# Nanobody variants against a Capnocytophaga DUF2750 protein

The target was the DUF2750 domain-containing protein from Capnocytophaga.

Target sequence: MHDFIQKIIENKLLFTLKKNEEQAVCSSNDFIIEQTGEALAVFPFWSDKSLAESCKKEEWKSYQVSEIPLSEFIEFWCLGMYEDSIVAGINFDENLYGQEENPMELLKKIINEIEKSNTKITFKNFKSIKHLKNYLETEE

Starting nanobody, numbered sequentially along the chain: QLQLVESGGGLVQAGGSMRLSCAASGTIDLYTIGWHRQAPGKQRELVAKISFVASRYDDSVKGRFTISRDNTKNTVYLQMNSLKVEDTAVYYCAATEPLSFNKEYWGQGTQVTVSS

In silico complex, binder last:
Amino acid sequence: MHDFIQKIIENKLLFTLKKNEEQAVCSSNDFIIEQTGEALAVFPFWSDKSLAESCKKEEWKSYQVSEIPLSEFIEFWCLGMYEDSIVAGINFDENLYGQEENPMELLKKIINEIEKSNTKITFKNFKSIKHLKNYLETEE
Amino acid sequence: QLQLVESGGGLVQAGGSMRLSCAASGTIDLYTIGWHRQAPGKQRELVAKISFVASRYDDSVKGRFTISRDNTKNTVYLQMNSLKVEDTAVYYCAATEPLSFNKEYWGQGTQVTVSS
Repeated sequence: MHDFIQKIIENKLLFTLKKNEEQAVCSSNDFIIEQTGEALAVFPFWSDKSLAESCKKEEWKSYQVSEIPLSEFIEFWCLGMYEDSIVAGINFDENLYGQEENPMELLKKIINEIEKSNTKITFKNFKSIKHLKNYLETEE
Repeated sequence: QLQLVESGGGLVQAGGSMRLSCAASGTIDLYTIGWHRQAPGKQRELVAKISFVASRYDDSVKGRFTISRDNTKNTVYLQMNSLKVEDTAVYYCAATEPLSFNKEYWGQGTQVTVSS
């Protein structure tokens, strides 16, 4: 988890798999819907393009590696996934084993590391990382 | 205050197509936008919704209706194909913020009438 966060902050981008506009998805091993017992959906993300390329097999064989700007991941992906109860898959290996994380908890970890490293980042809808952090804390 | 204005409704023959538009007064990038409908004497029901990451459809419209968004125009569309008489309703656009389920914004609605 820490290496993933460090790399995406350093590079200011991360990777996922898409087929045209279809986002790659799989079932969670760690998270379920309490009411039904069904696994939550997982969207996979990688800090390295080569890791993402290694997962282009089986059901994802026809998918392509897609870049996501870090600012877009922070501002739109994590919040949208939280709203839709979608979990983040983190640096899955070629057998699709890896860490799964709640997107809101992942977002908070990324924000903390950005502040700690004094990394500069620009958002579309927030004036600063502090503005975004305040937004997350006041929306209960 | 985010304001939503629906347009594109009217009269259409069964089997026909129609596209509804929902224009927002401001940036909708963070919002989940939904289309709801209310037929006479029935409760309002969700038809389709779109977030930044996903679209979802009621089973009654899956494969016939498509929701899409153009964030540069702050507009959400509902493309309705293979229309049926039971699709007749007032269609409402609604927006919610990701972390506040009590902050909902609603349009005034647009009438869709499907004649046999």

All structures and binding effects below were predicted by a model, and experiments might show otherwise.

## 1. A54->R

A54, in the binder's CDR2, only grazed target D84. The swap made no appreciable difference in silico, and the starting nanobody remained the parent sequence. R54 hydrogen-bonded to the backbone of target D84 and rested against I86, but binder K103 lost its salt bridge to target E139, possibly cancelling the gain.

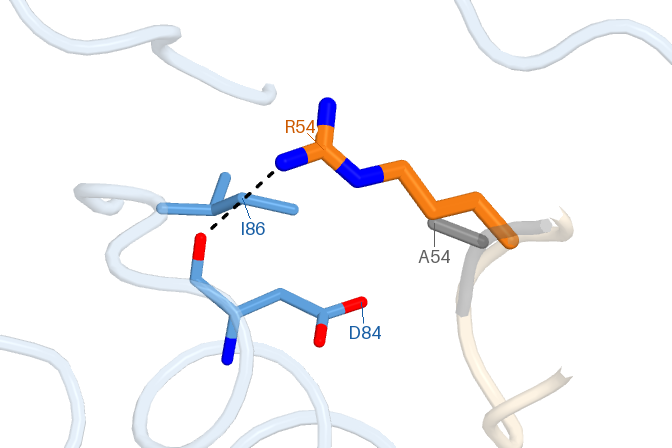
A54->R near target D84 and I86, with the old side chain gray, the new one orange and target residues blue. These views use one predicted model apiece and draw its polar contacts as dashes; a bond that most other predictions lack is treated as absent in the text.

## 2. P98->Y

P98 in CDR3 made faint contact with target L79, E83 and Y135. The tyrosine design outperformed the parent sequence in silico and replaced it. Y98 lay against target L79, G80 and E83, and its backbone hydrogen-bonded to Y135. This closer fit may have outweighed lost contacts, including binder L30 on target F76.

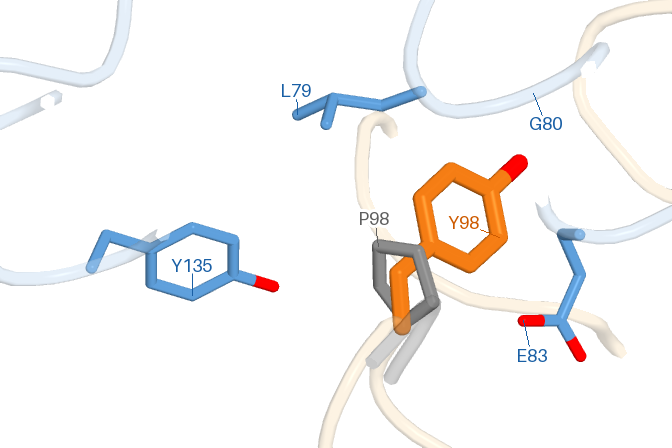
P98->Y with target L79, G80, E83 and Y135.

## 3. S100->R

S100 in CDR3 had no lasting contact with the target. Arginine was computed to be favorable and was kept. R100 hydrogen-bonded to the backbone of target Y135 and leaned on Y135 and E140. Its length probably reached surface that serine could not.

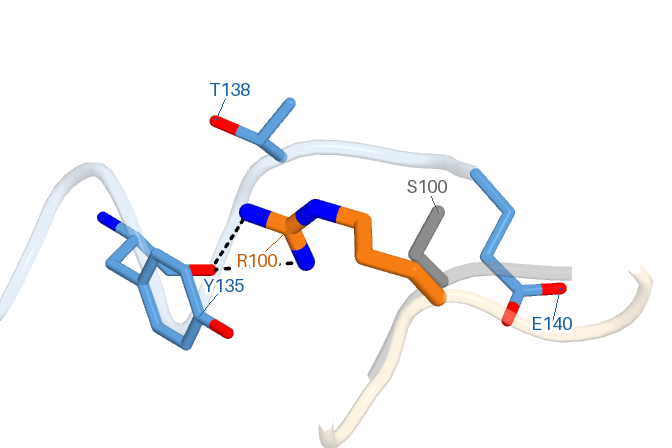
S100->R beside target Y135, T138 and E140.

## 4. E97->L

E97 in CDR3 sat against target Y135 and hydrogen-bonded to it. By the model, the leucine design was less likely to bind, so E97 stayed. L97 only brushed Y135. The missing hydrogen bond likely cost more than a new salt bridge between binder K103 and target E140 returned.

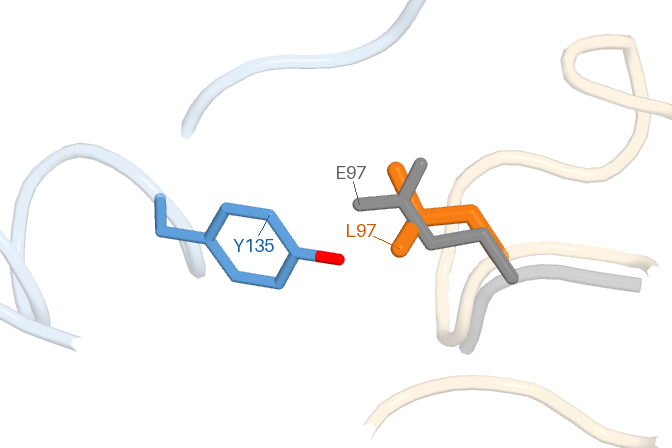
E97->L next to target Y135.

## 5. T27->S

T27 in CDR1 scarcely reached target N125. The swap was computed to be neutral and was not adopted. S27 touched N125 just as lightly, suggesting that threonine's methyl group contributed little.

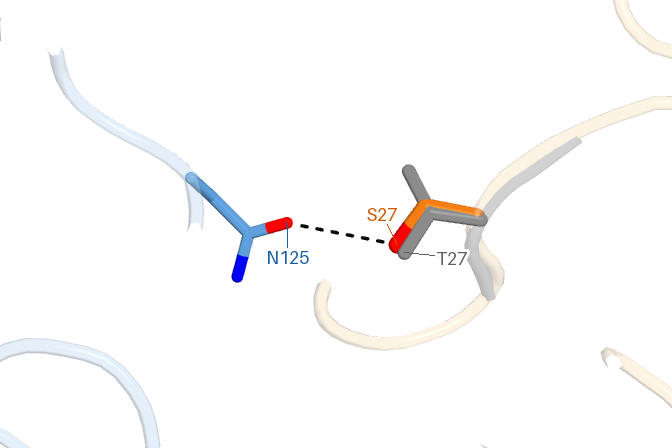
T27->S near target N125.

## 6. L30->R/R100->Y

L30 in CDR1 nestled against target F76, N125 and F126, while binder R100 engaged target Y135 and E140. This design badly underperformed in silico and was dropped. The model could not place it reliably on the target. A charge among aromatic rings was a plausible cause, but neither swap was tested alone.

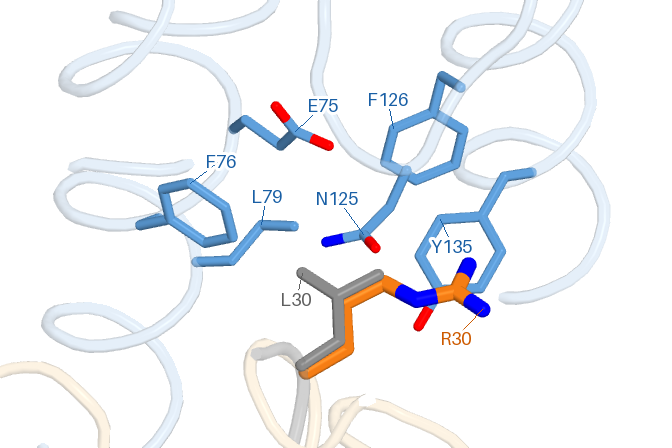
L30->R among target E75, F76, N125 and F126.

## 7. L99->H

L99 in CDR3 contacted target Y82, M104, Y135 and L136, and its backbone hydrogen-bonded to E83. Histidine was computed to be unfavorable, leaving the parent sequence unchanged. H99 retained only the Y82 and M104 contacts. A flat, polar ring probably suited this hydrophobic patch less well than leucine.

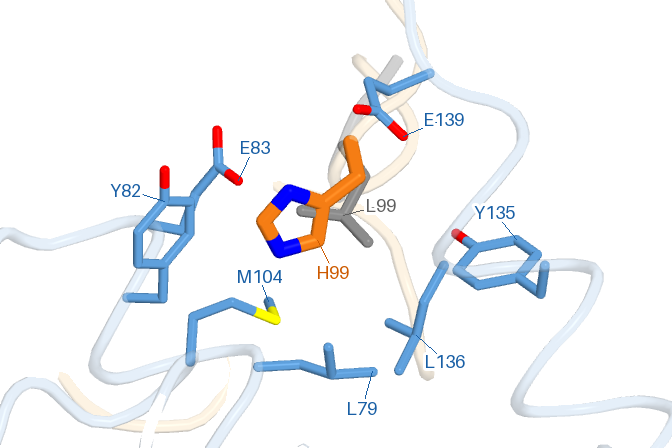
L99->H with target Y82, E83, M104, Y135 and L136.

## 8. Y98->P/F101->S

In CDR3, Y98 lay on target L79, G80 and E83 with a backbone hydrogen bond to Y135, and F101 rested on target E140. Together, the swaps made the nanobody more likely to bind, by the model, and both were carried forward.

The restored P98 kept all but the G80 contact, while S101 hardly met E140. Binder L30, F52 and L99 gained contacts with target E75, E72 and E139, respectively. Less bulk may have let the interface settle, though neither swap could be credited alone. The backbone hydrogen bond evidently did not require tyrosine.

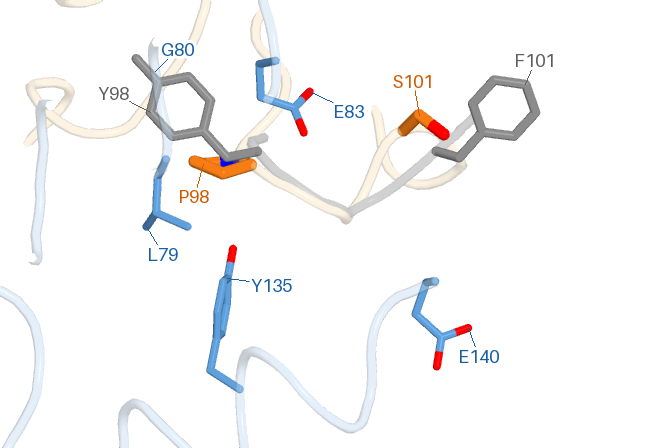
Y98->P/F101->S with target L79, G80, E83, Y135 and E140.

## 9. E97->D

Binder E97 still hydrogen-bonded to target Y135. Shortening it was computed to be strongly unfavorable, and glutamate was retained. D97 kept that bond and packed against Y135, but binder P98 lost its hold on target L79 and Y135, and binder D29 its hydrogen bond to target N125. Reaching the same partner with a shorter side chain may have pulled CDR3 out of place.

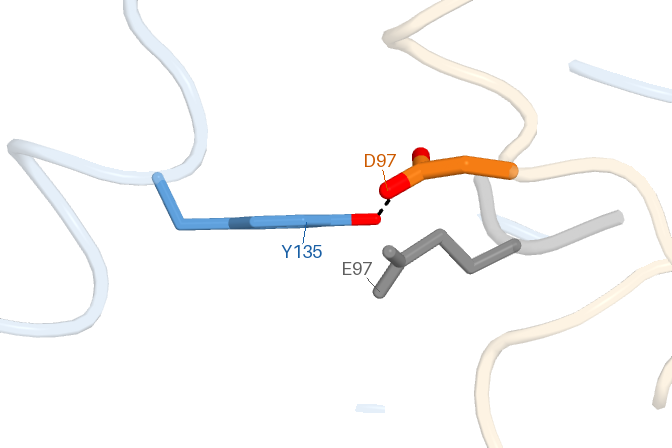
E97->D beside target Y135.

## 10. F52->G

F52 in CDR2 pressed against target E72, F76 and W77. The glycine design underperformed by a wide margin in silico and was set aside. G52 made no consistent contact, so the loss of aromatic packing was the likely cause.

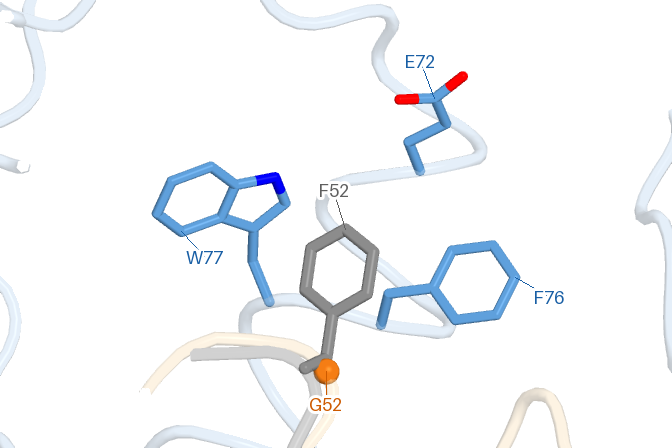
F52->G with target E72, F76 and W77.

## 11. A54->S

Binder A54 still lay just within reach of target D84. With serine, the design outperformed in silico and became the parent sequence. S54 hydrogen-bonded to D84, although binder V53 lost contact with target F43. A small hydroxyl apparently served this aspartate better than arginine, which had bonded to its backbone.

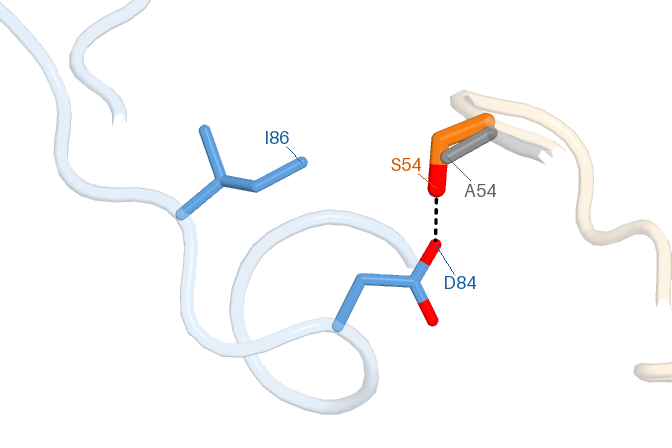
A54->S near target D84 and I86.

## 12. K103->N

K103 in CDR3 had no stable target partner in this parent sequence. The model found the asparagine design about as likely to bind, and lysine stayed. N103 also lacked a partner. Binder E97 lost its hydrogen bond to target Y135 at no evident cost, so that bond alone probably did not explain design 4.

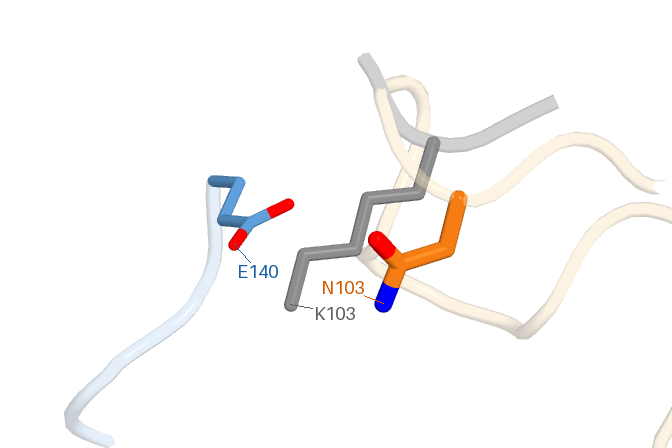
K103->N with target E140.

## 13. S51->K

S51 in CDR2 hydrogen-bonded to target D84. Lysine was computed to be highly unfavorable and was not kept. K51 formed salt bridges with target E83 and D84, but the nanobody shifted. Despite some new CDR1 contacts, binder L30 left target N125 and F126, and binder V53 left target G80. Accommodating the long side chain probably cost more than the charge pairing gained.

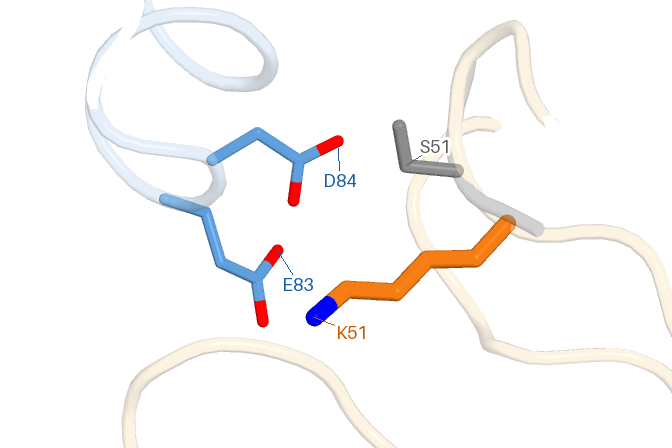
S51->K beside target E83 and D84.

## 14. S51->G

This swap removed the binder hydroxyl at position 51 that bonded to target D84. By the model, binding became much less likely, and serine remained. G51 had no persistent contact. The lost hydrogen bond, perhaps with added backbone flexibility, was the likely reason.

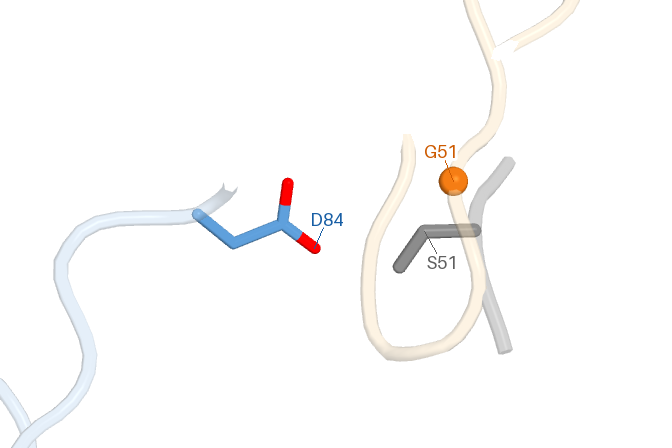
S51->G next to target D84.

## 15. V53->M

V53 in CDR2 sat among target W77, G80, M81 and D84. Methionine greatly underperformed in silico and was discarded. M53 kept those contacts and added target F43, while binder D29 lost its hydrogen bond to target N125. The contacts did not readily explain so large a drop, though crowding was possible.

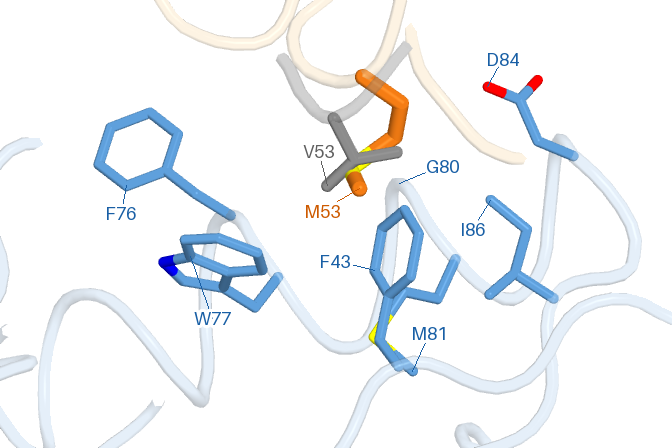
V53->M among target F43, W77, G80, M81 and D84.

## 16. D29->G/F52->R

D29 in CDR1 touched target F76, formed a salt bridge with K124 and hydrogen-bonded to N125. Binder F52 lay against target F76 and W77. The pair was computed to be very unfavorable, and the parent sequence stood.

G29 merely skimmed F76. R52 kept F76 and formed a salt bridge with target E72, but lost W77. Either swap could have been responsible, although design 10 had suggested that the phenyl ring mattered.

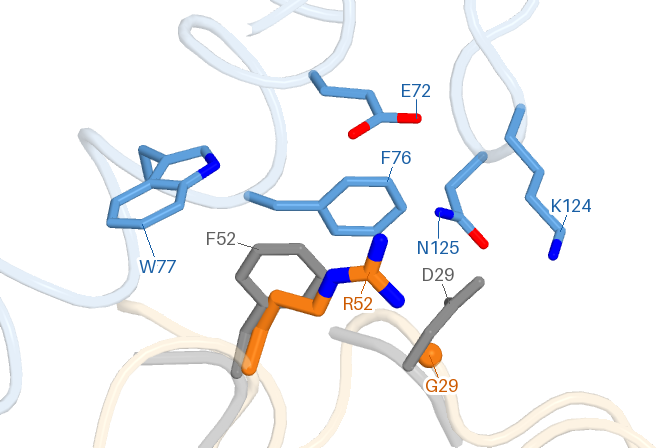
D29->G/F52->R with target E72, F76, W77, K124 and N125.

## The final design

Best sequence overall: QLQLVESGGGLVQAGGSMRLSCAASGTIDLYTIGWHRQAPGKQRELVAKISFVSSRYDDSVKGRFTISRDNTKNTVYLQMNSLKVEDTAVYYCAATEPLRSNKEYWGQGTQVTVSS

This design differed from the start by A54->S/S100->R/F101->S. It far outperformed the starting nanobody in silico, and its interface was predicted with confidence.

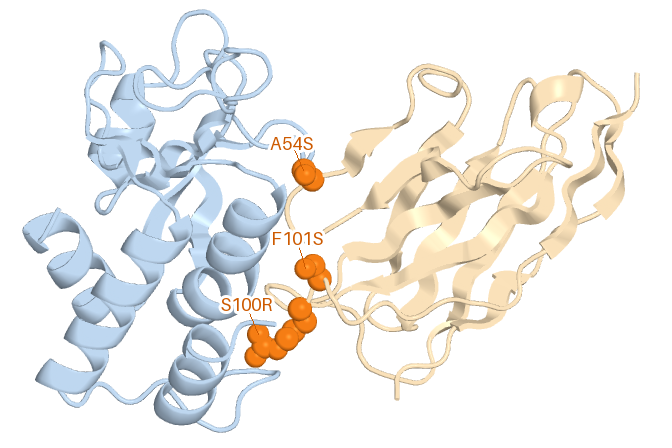
The final complex, with the target pale blue, the binder pale orange and side chains that differ from the start as orange spheres.

## What the predictions favored

The predictions favored hydrophobic side chains in all three binder loops: L30 against target F76 and F126, aromatic F52 against F76 and W77, compact V53 against W77, G80 and M81, and L99 against Y82, M104, Y135 and L136.

Around these, they favored polar groups of suitable length. Binder S51 and S54 offered small hydroxyls to target D84, binder E97 reached target Y135, and the long binder R100 bonded to the backbone of target Y135 and T138. Binder D29 paired with target K124 and N125, though it was never swapped alone. In CDR3, P98 with S101 was preferred to the two aromatic residues.

Binder changes to avoid, by the model, were glycine at 51 or 52, lysine at 51, methionine at 53, leucine or aspartate at 97, histidine at 99, and the pairs L30->R/R100->Y and D29->G/F52->R. New salt bridges did not rescue designs that disturbed the existing packing.